Side-chain swaps in a minibinder against an H2TH domain protein

The target is a DNA glycosylase/AP lyase H2TH DNA-binding domain-containing protein from Bacillota.

Target sequence: MLDKARSKIDPLSDKFDFEYFKSLYSEEEKKISIKEFLATKQRIPGLGNGVLQDILFIAKIHPRRKMGTLSKEEFFALYTCVKNTLKEMTDKGGRDTEKDLFGNNGGYCTKLSAKTINDPCKVCEGNIIKEAYMGGNIYYCPNCQKK

Starting binder sequence: SNRIVRRLQAKFKGDVMGFAKAMVLLLDNRGKSLKAREKALEKVIQIFKDSGVEVTKDDIKAMEDFLAQ

This is the structural model for those sequences.
Amino acid sequence: MLDKARSKIDPLSDKFDFEYFKSLYSEEEKKISIKEFLATKQRIPGLGNGVLQDILFIAKIHPRRKMGTLSKEEFFALYTCVKNTLKEMTDKGGRDTEKDLFGNNGGYCTKLSAKTINDPCKVCEGNIIKEAYMGGNIYYCPNCQKK
Amino acid sequence: SNRIVRRLQAKFKGDVMGFAKAMVLLLDNRGKSLKAREKALEKVIQIFKDSGVEVTKDDIKAMEDFLAQ
Repeated sequence: MLDKARSKIDPLSDKFDFEYFKSLYSEEEKKISIKEFLATKQRIPGLGNGVLQDILFIAKIHPRRKMGTLSKEEFFALYTCVKNTLKEMTDKGGRDTEKDLFGNNGGYCTKLSAKTINDPCKVCEGNIIKEAYMGGNIYYCPNCQKK
Repeated sequence: SNRIVRRLQAKFKGDVMGFAKAMVLLLDNRGKSLKAREKALEKVIQIFKDSGVEVTKDDIKAMEDFLAQ
């Protein structure tokens, strides 16, 4: 029997259900940020820095928020946004910040990216914040995404 | 199965927190006493109303069936 670090179910699979998502979280993750949880240790295959921005915007969770502060409902919402956003990005041929083999941008319109940084927040019309964090840029709405 | 998840996701659409609140109530009360399941269902129906989402008799039946498993 291998430890939990080897179990890497594809988030688009029906096997990536809520019980599986819960199994990725333990006491060791209480103090790490949501960005660290989602984007490290290949816990969720295919979920990198560019993907997590919109997931967290839709879930209304700040990328620096500590995992241990999530309510039960916020944790379920995060699970839902992981599955639904990755599926939509895949169904639409990738993010509009990416190009396919023919040089065409993906069809998924990113909400928070370098492409949208100068646009007002689509929910509250406030300013989007860009800052360096954990080896990449994070983009977030400080009004909508709870820290 | 994830049938109830897909059903409620479709009803709540962009209200992610309303959907999450409803699903947590259903999951927490699955297989409990009839009285507990009825109370959970009442709360979920209120979440539909608070979110401006129509709840149909078919929706109620689906949630009751899930709770009874």

All structures and outcomes here are computed rather than measured, with each effect judged by comparing predicted interfaces.

Step 1 swaps Val16 to Pro in the binder's second helix, and the design comes out far behind in the prediction. Val16 rests against the target's Ala77 and Cys81, whereas the proline variant cannot be placed on the target with confidence. Proline lacks the backbone NH that a helix uses for hydrogen bonding, so it probably disturbs the helix as well as the local fit.

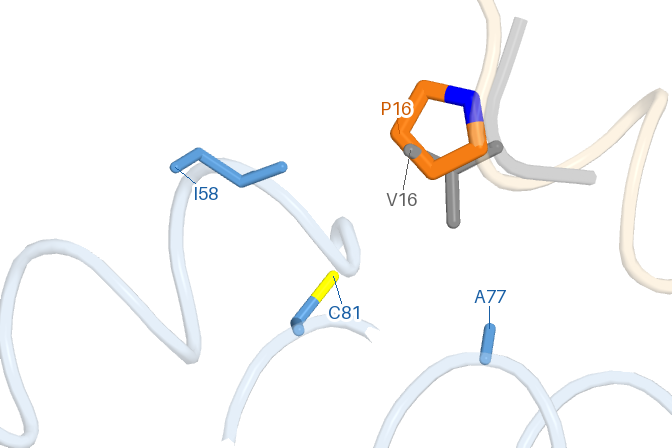
Binder Val16 to Pro beside target Ile58, Ala77 and Cys81, with the old side chain gray, the new one orange and target residues blue. Only one of the repeated predictions is pictured each time, with dashes for its possible hydrogen bonds; only those that persist from model to model count as bonds in the text.

In step 2, Met23 to Glu, also in the second helix, is predicted to bind much worse. Glutamate still touches the target's Phe76, as methionine does, but binder Leu27 leaves target Phe18 and binder Gln9 loses its hydrogen bond to target Asn84. A carboxylate is a poor partner for an aromatic ring, and the mismatch may shift the whole binder.

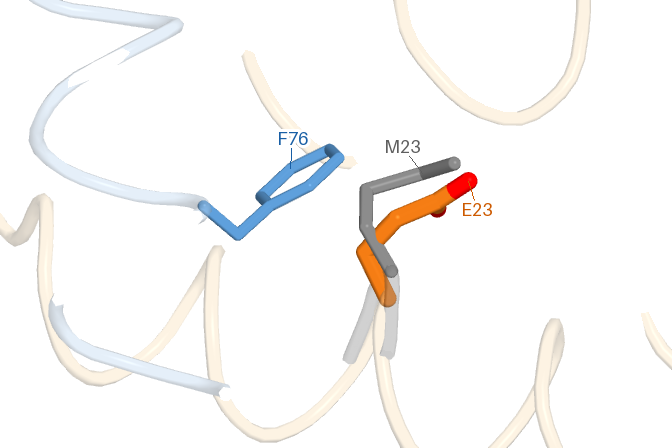
Met23 to Glu on the binder, shown with the target's Phe76.

Step 3 tries Met23 to Phe at the same site and gives a poorer predicted binder. The new ring meets target Phe76, but binder Ala20 loses touch with that residue, and the links from binder Leu27 to target Phe18 and binder Gln9 to target Asn84 disappear again. Being nonpolar seems insufficient here: a rigid ring may hold the surfaces apart where methionine can bend to fit.

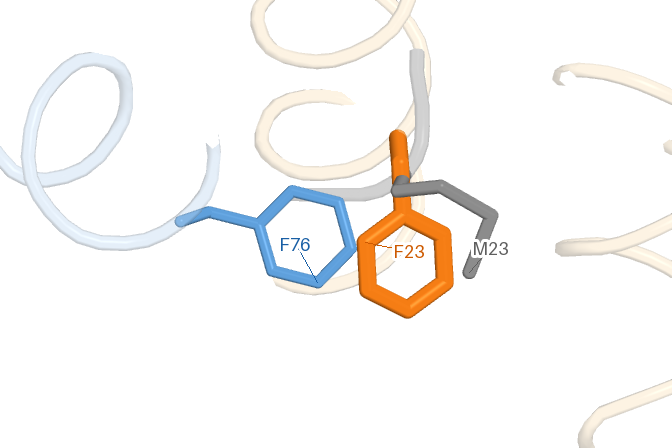
Met23 to Phe on the binder, next to target Phe76.

Step 4, Met17 to His in the second helix, leaves predicted binding about the same. Methionine lies along the target's Glu73 and Glu74. Histidine instead hydrogen bonds to the backbone of target Ala59, while binder Val16 gains contact with target Thr80. The gains and losses appear to cancel, and the starting sequence remains the best design so far.

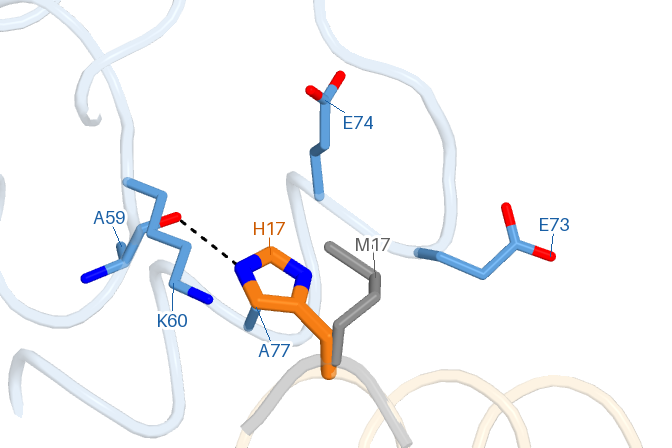
Binder Met17 to His, with target Ala59, Lys60, Glu73, Glu74 and Ala77.

Step 5 moves to the binder's first helix with Gln9 to Asn, which comes out ahead in the prediction. Both amides hydrogen bond to the target's Asn84, and elsewhere binder Val24 loses contact with target Phe76, so the contacts do not explain the gain. Possibly the shorter side chain gives up less freedom in forming the same bond. Asn9 is carried forward.

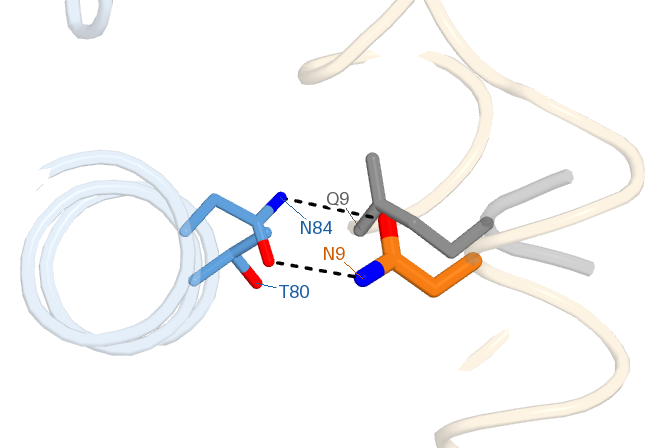
Binder Gln9 to Asn near the target's Thr80 and Asn84.

In step 6, Phe19 to Arg in the second helix underperforms in silico by a wide margin. Phenylalanine sits against the target's Phe76 and Thr80, while arginine only grazes target Thr80 and Asn84. The likely cost is the loss of nonpolar packing, together with a charged group placed where it is hard to keep hydrated.

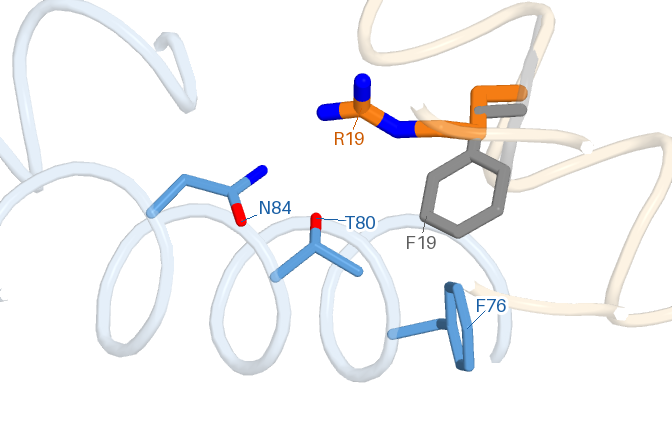
Binder Phe19 to Arg, with Phe76, Thr80 and Asn84 of the target.

Step 7 changes Ser1 to Gly at the binder's amino terminus and makes no appreciable difference to the prediction. Serine only brushes the target's Asp17, and glycine has no lasting contact. There seems to be little to lose at this loop position, and Ser1 stays.

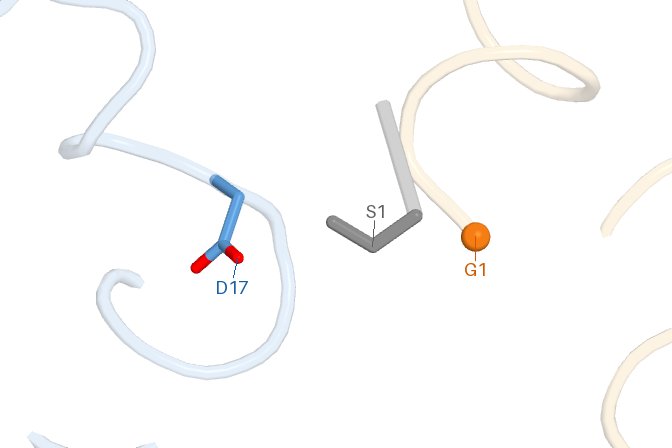
Ser1 to Gly on the binder, beside target Asp17.

Step 8, Leu27 to Gln in the second helix, is computed to be unfavorable. Leucine nestles against the target's Phe18 and Phe76, and glutamine makes only glancing contact with them. These aromatic rings form a hydrophobic patch, which presumably suits a hydrocarbon side chain better than a polar amide.

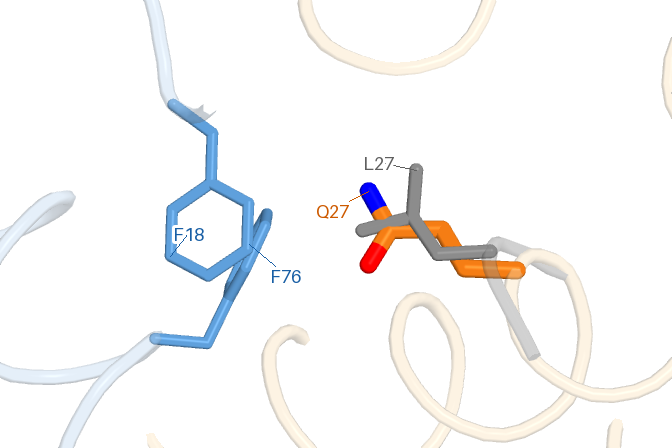
Binder Leu27 to Gln, with the target's Phe18 and Phe76.

Step 9 returns to binder position 19 with Phe19 to Ser, and it falls behind the best design so far in the prediction. The ring's contacts with target Phe76 and Thr80 vanish, and serine forms nothing stable in their place. A small polar side chain probably leaves this surface uncovered, consistent with the need for nonpolar packing that arginine suggests.

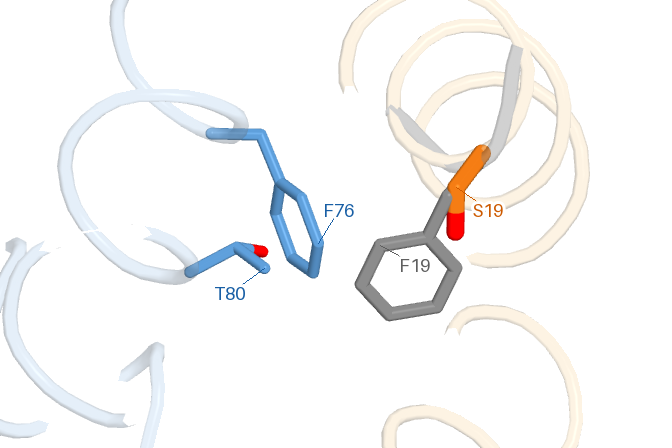
Binder Phe19 to Ser near target Phe76 and Thr80.

In step 10, Ala20 to Val in the second helix yields a much poorer predicted binder. Valine touches the same target residues as alanine: Glu73, Phe76 and Ala77. The losses fall on its neighbors, as binder Val16 parts from target Ala77 and Cys81, and binder Met17 from target Glu73. The space seems to fit little more than a methyl group, so a branched side chain may lever the preceding helical turn away.

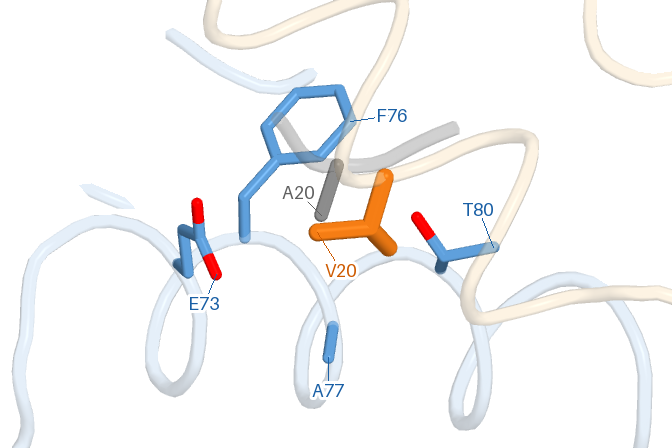
Binder Ala20 to Val among the target's Glu73, Phe76, Ala77 and Thr80.

Step 11 swaps Val5 to Trp in the first helix and outperforms the best design so far in silico. Valine hardly reaches the target's Phe76. Tryptophan spreads across target Phe76, Tyr79, Thr80 and Lys83 and also hydrogen bonds to Thr80. Its indole offers a broad nonpolar face and an NH donor, which plausibly suits this mix of aromatic and polar side chains. Trp5 is kept alongside Asn9.

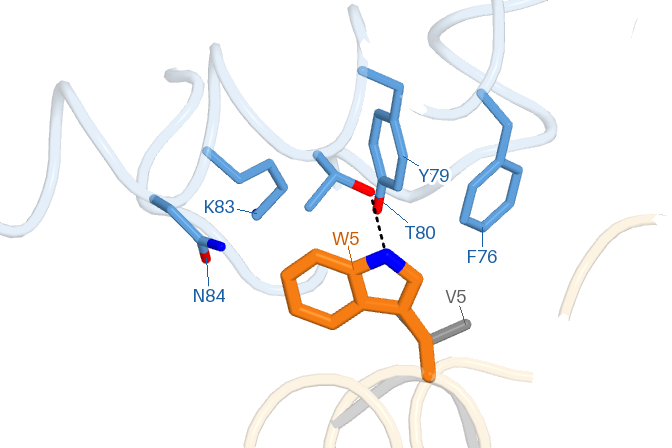
Binder Val5 to Trp, with target Phe76, Tyr79, Thr80, Lys83 and Asn84.

Step 12, Phe19 to Leu in the second helix, is predicted to bind better. Leucine keeps the contact with target Thr80 and gives up the one with Phe76, while binder Asn2 now meets target Asp17 and hydrogen bonds to target Tyr79. Unlike arginine and serine, leucine keeps the site hydrophobic, and its smaller bulk relative to phenylalanine may let the first helix settle closer. It is tested only with Trp5 present, so the benefit could depend on that residue. Leu19 joins the best design so far.

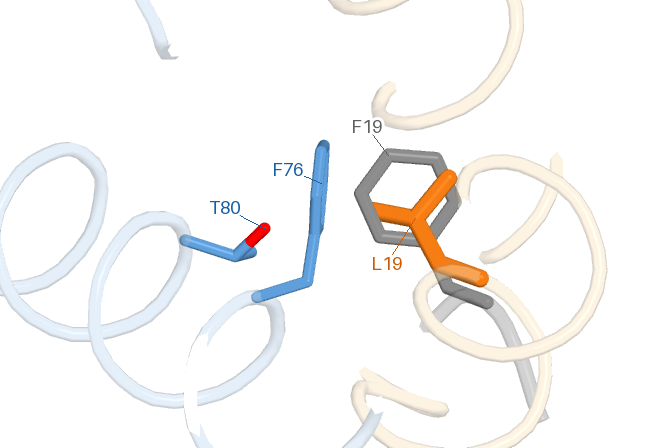
Phe19 to Leu on the binder, shown with target Phe76 and Thr80.

In step 13, Ile45 to Lys in the binder's third helix is computed to be roughly neutral. Neither side chain has a persistent contact with the target. Binder Asn2 loses its hydrogen bond to target Tyr79 without evident cost, which suggests that this bond alone contributes little. Ile45 is retained.

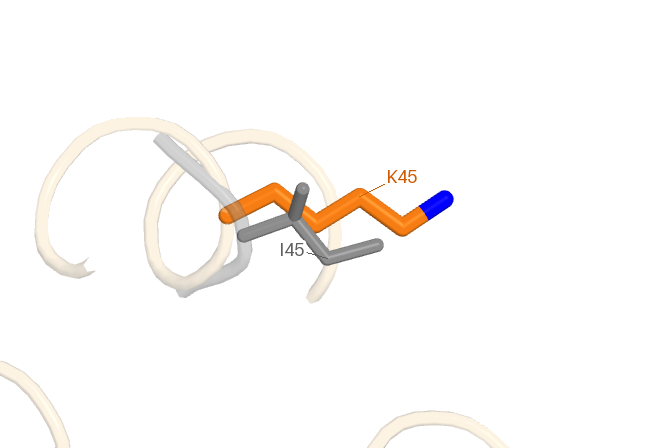
Binder Ile45 to Lys, with no target residue near enough to be drawn.

Step 14 changes Arg6 to Asn in the first helix and comes out about level in the prediction. Arginine forms a salt bridge with the target's Asp14, whereas asparagine finds no regular partner. Salt bridges exposed to water often add little net stability, which may be the case at this target loop. The swap is not adopted.

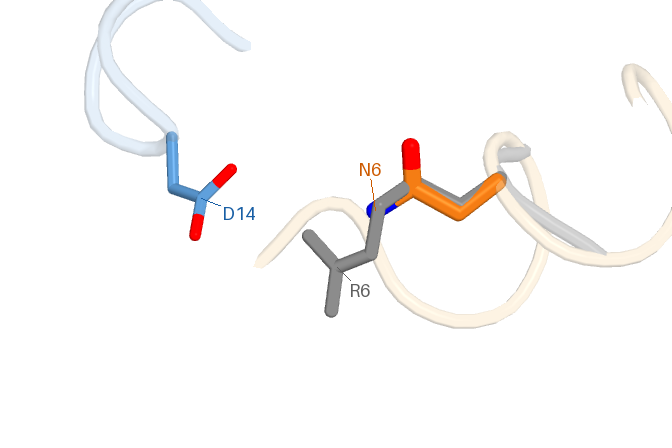
Binder Arg6 to Asn beside the target's Asp14.

Step 15, Val24 to His in the second helix, is computed to be strongly unfavorable. Valine lies against target Lys72 and Glu73. Histidine keeps those contacts, reaches target Phe76 and hydrogen bonds to the Lys72 backbone, but binder Leu27 separates from target Phe18 and binder Asn2 loses its bond to target Tyr79. The larger, more polar ring may gain its local contacts by displacing the binder from a better overall fit.

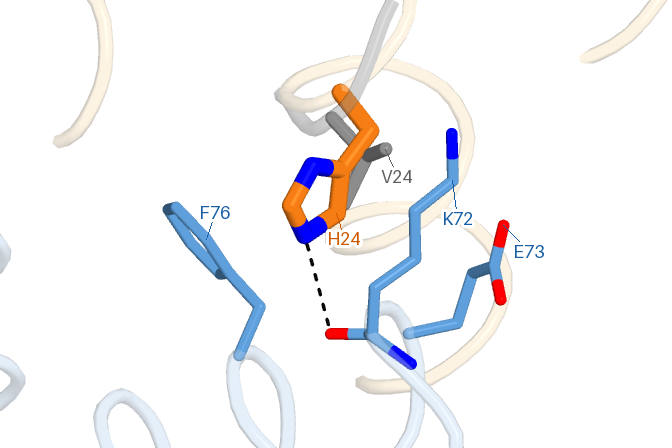
Binder Val24 to His, with target Lys72, Glu73 and Phe76.

In step 16, Met23 to Leu in the second helix underperforms in silico. Leucine maintains contact with target Phe76, and binder Asn2 gains a hydrogen bond to the backbone of target Phe18, but binder Trp5 comes away from Phe76. As with glutamate and phenylalanine, the local contact survives while packing elsewhere suffers. Methionine's flexible, unbranched, nonpolar chain may be what lets the surrounding side chains seat properly.

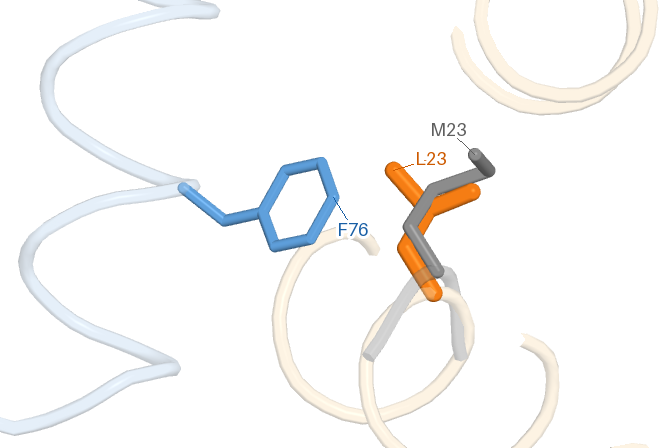
Met23 to Leu on the binder, next to the target's Phe76.

The best design overall is the one from step 12, carrying Val5 to Trp, Gln9 to Asn and Phe19 to Leu. It is predicted to bind far better than the starting design, and its interface is modelled with confidence.

Final binder sequence: SNRIWRRLNAKFKGDVMGLAKAMVLLLDNRGKSLKAREKALEKVIQIFKDSGVEVTKDDIKAMEDFLAQ

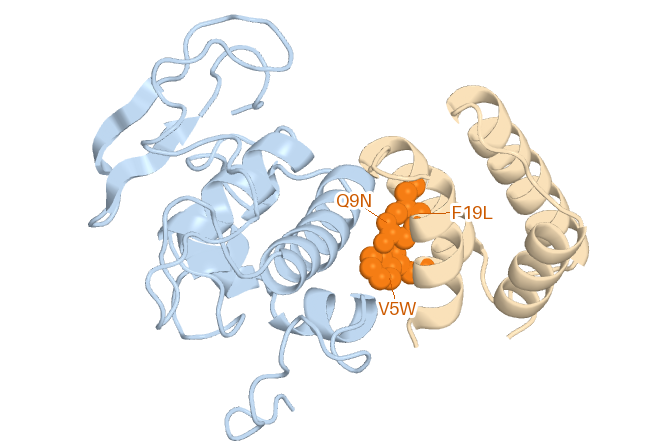
The whole final complex, with the target pale blue, the binder pale orange and the side chains that differ from the start as orange spheres.

The predictions favor a binder whose first two helices cover the target helix around Phe76 and Thr80 with closely fitted, mostly nonpolar side chains. On the binder's first helix, they prefer a large aromatic tryptophan at position 5 and a short amide at position 9, facing target Asn84. On its second helix, they prefer a medium-sized hydrophobic leucine at 19, at least alongside Trp5, a small alanine at 20, a flexible methionine at 23, and leucine at 27 against target Phe18 and Phe76. Compact valines at binder positions 16 and 24 are each favored over the one alternative tried.

Binder positions 1, 6, 17 and 45 each tolerate the swap tested, while the salt bridge from binder Asp28 to target Lys72 is present but untested. The predictions argue against proline at binder position 16, polar or charged side chains at 19, 23 and 27, extra bulk at 20 and 24, and a ring or branch at 23. Above all, they favor side chains that fit without dislodging the rest of the interface.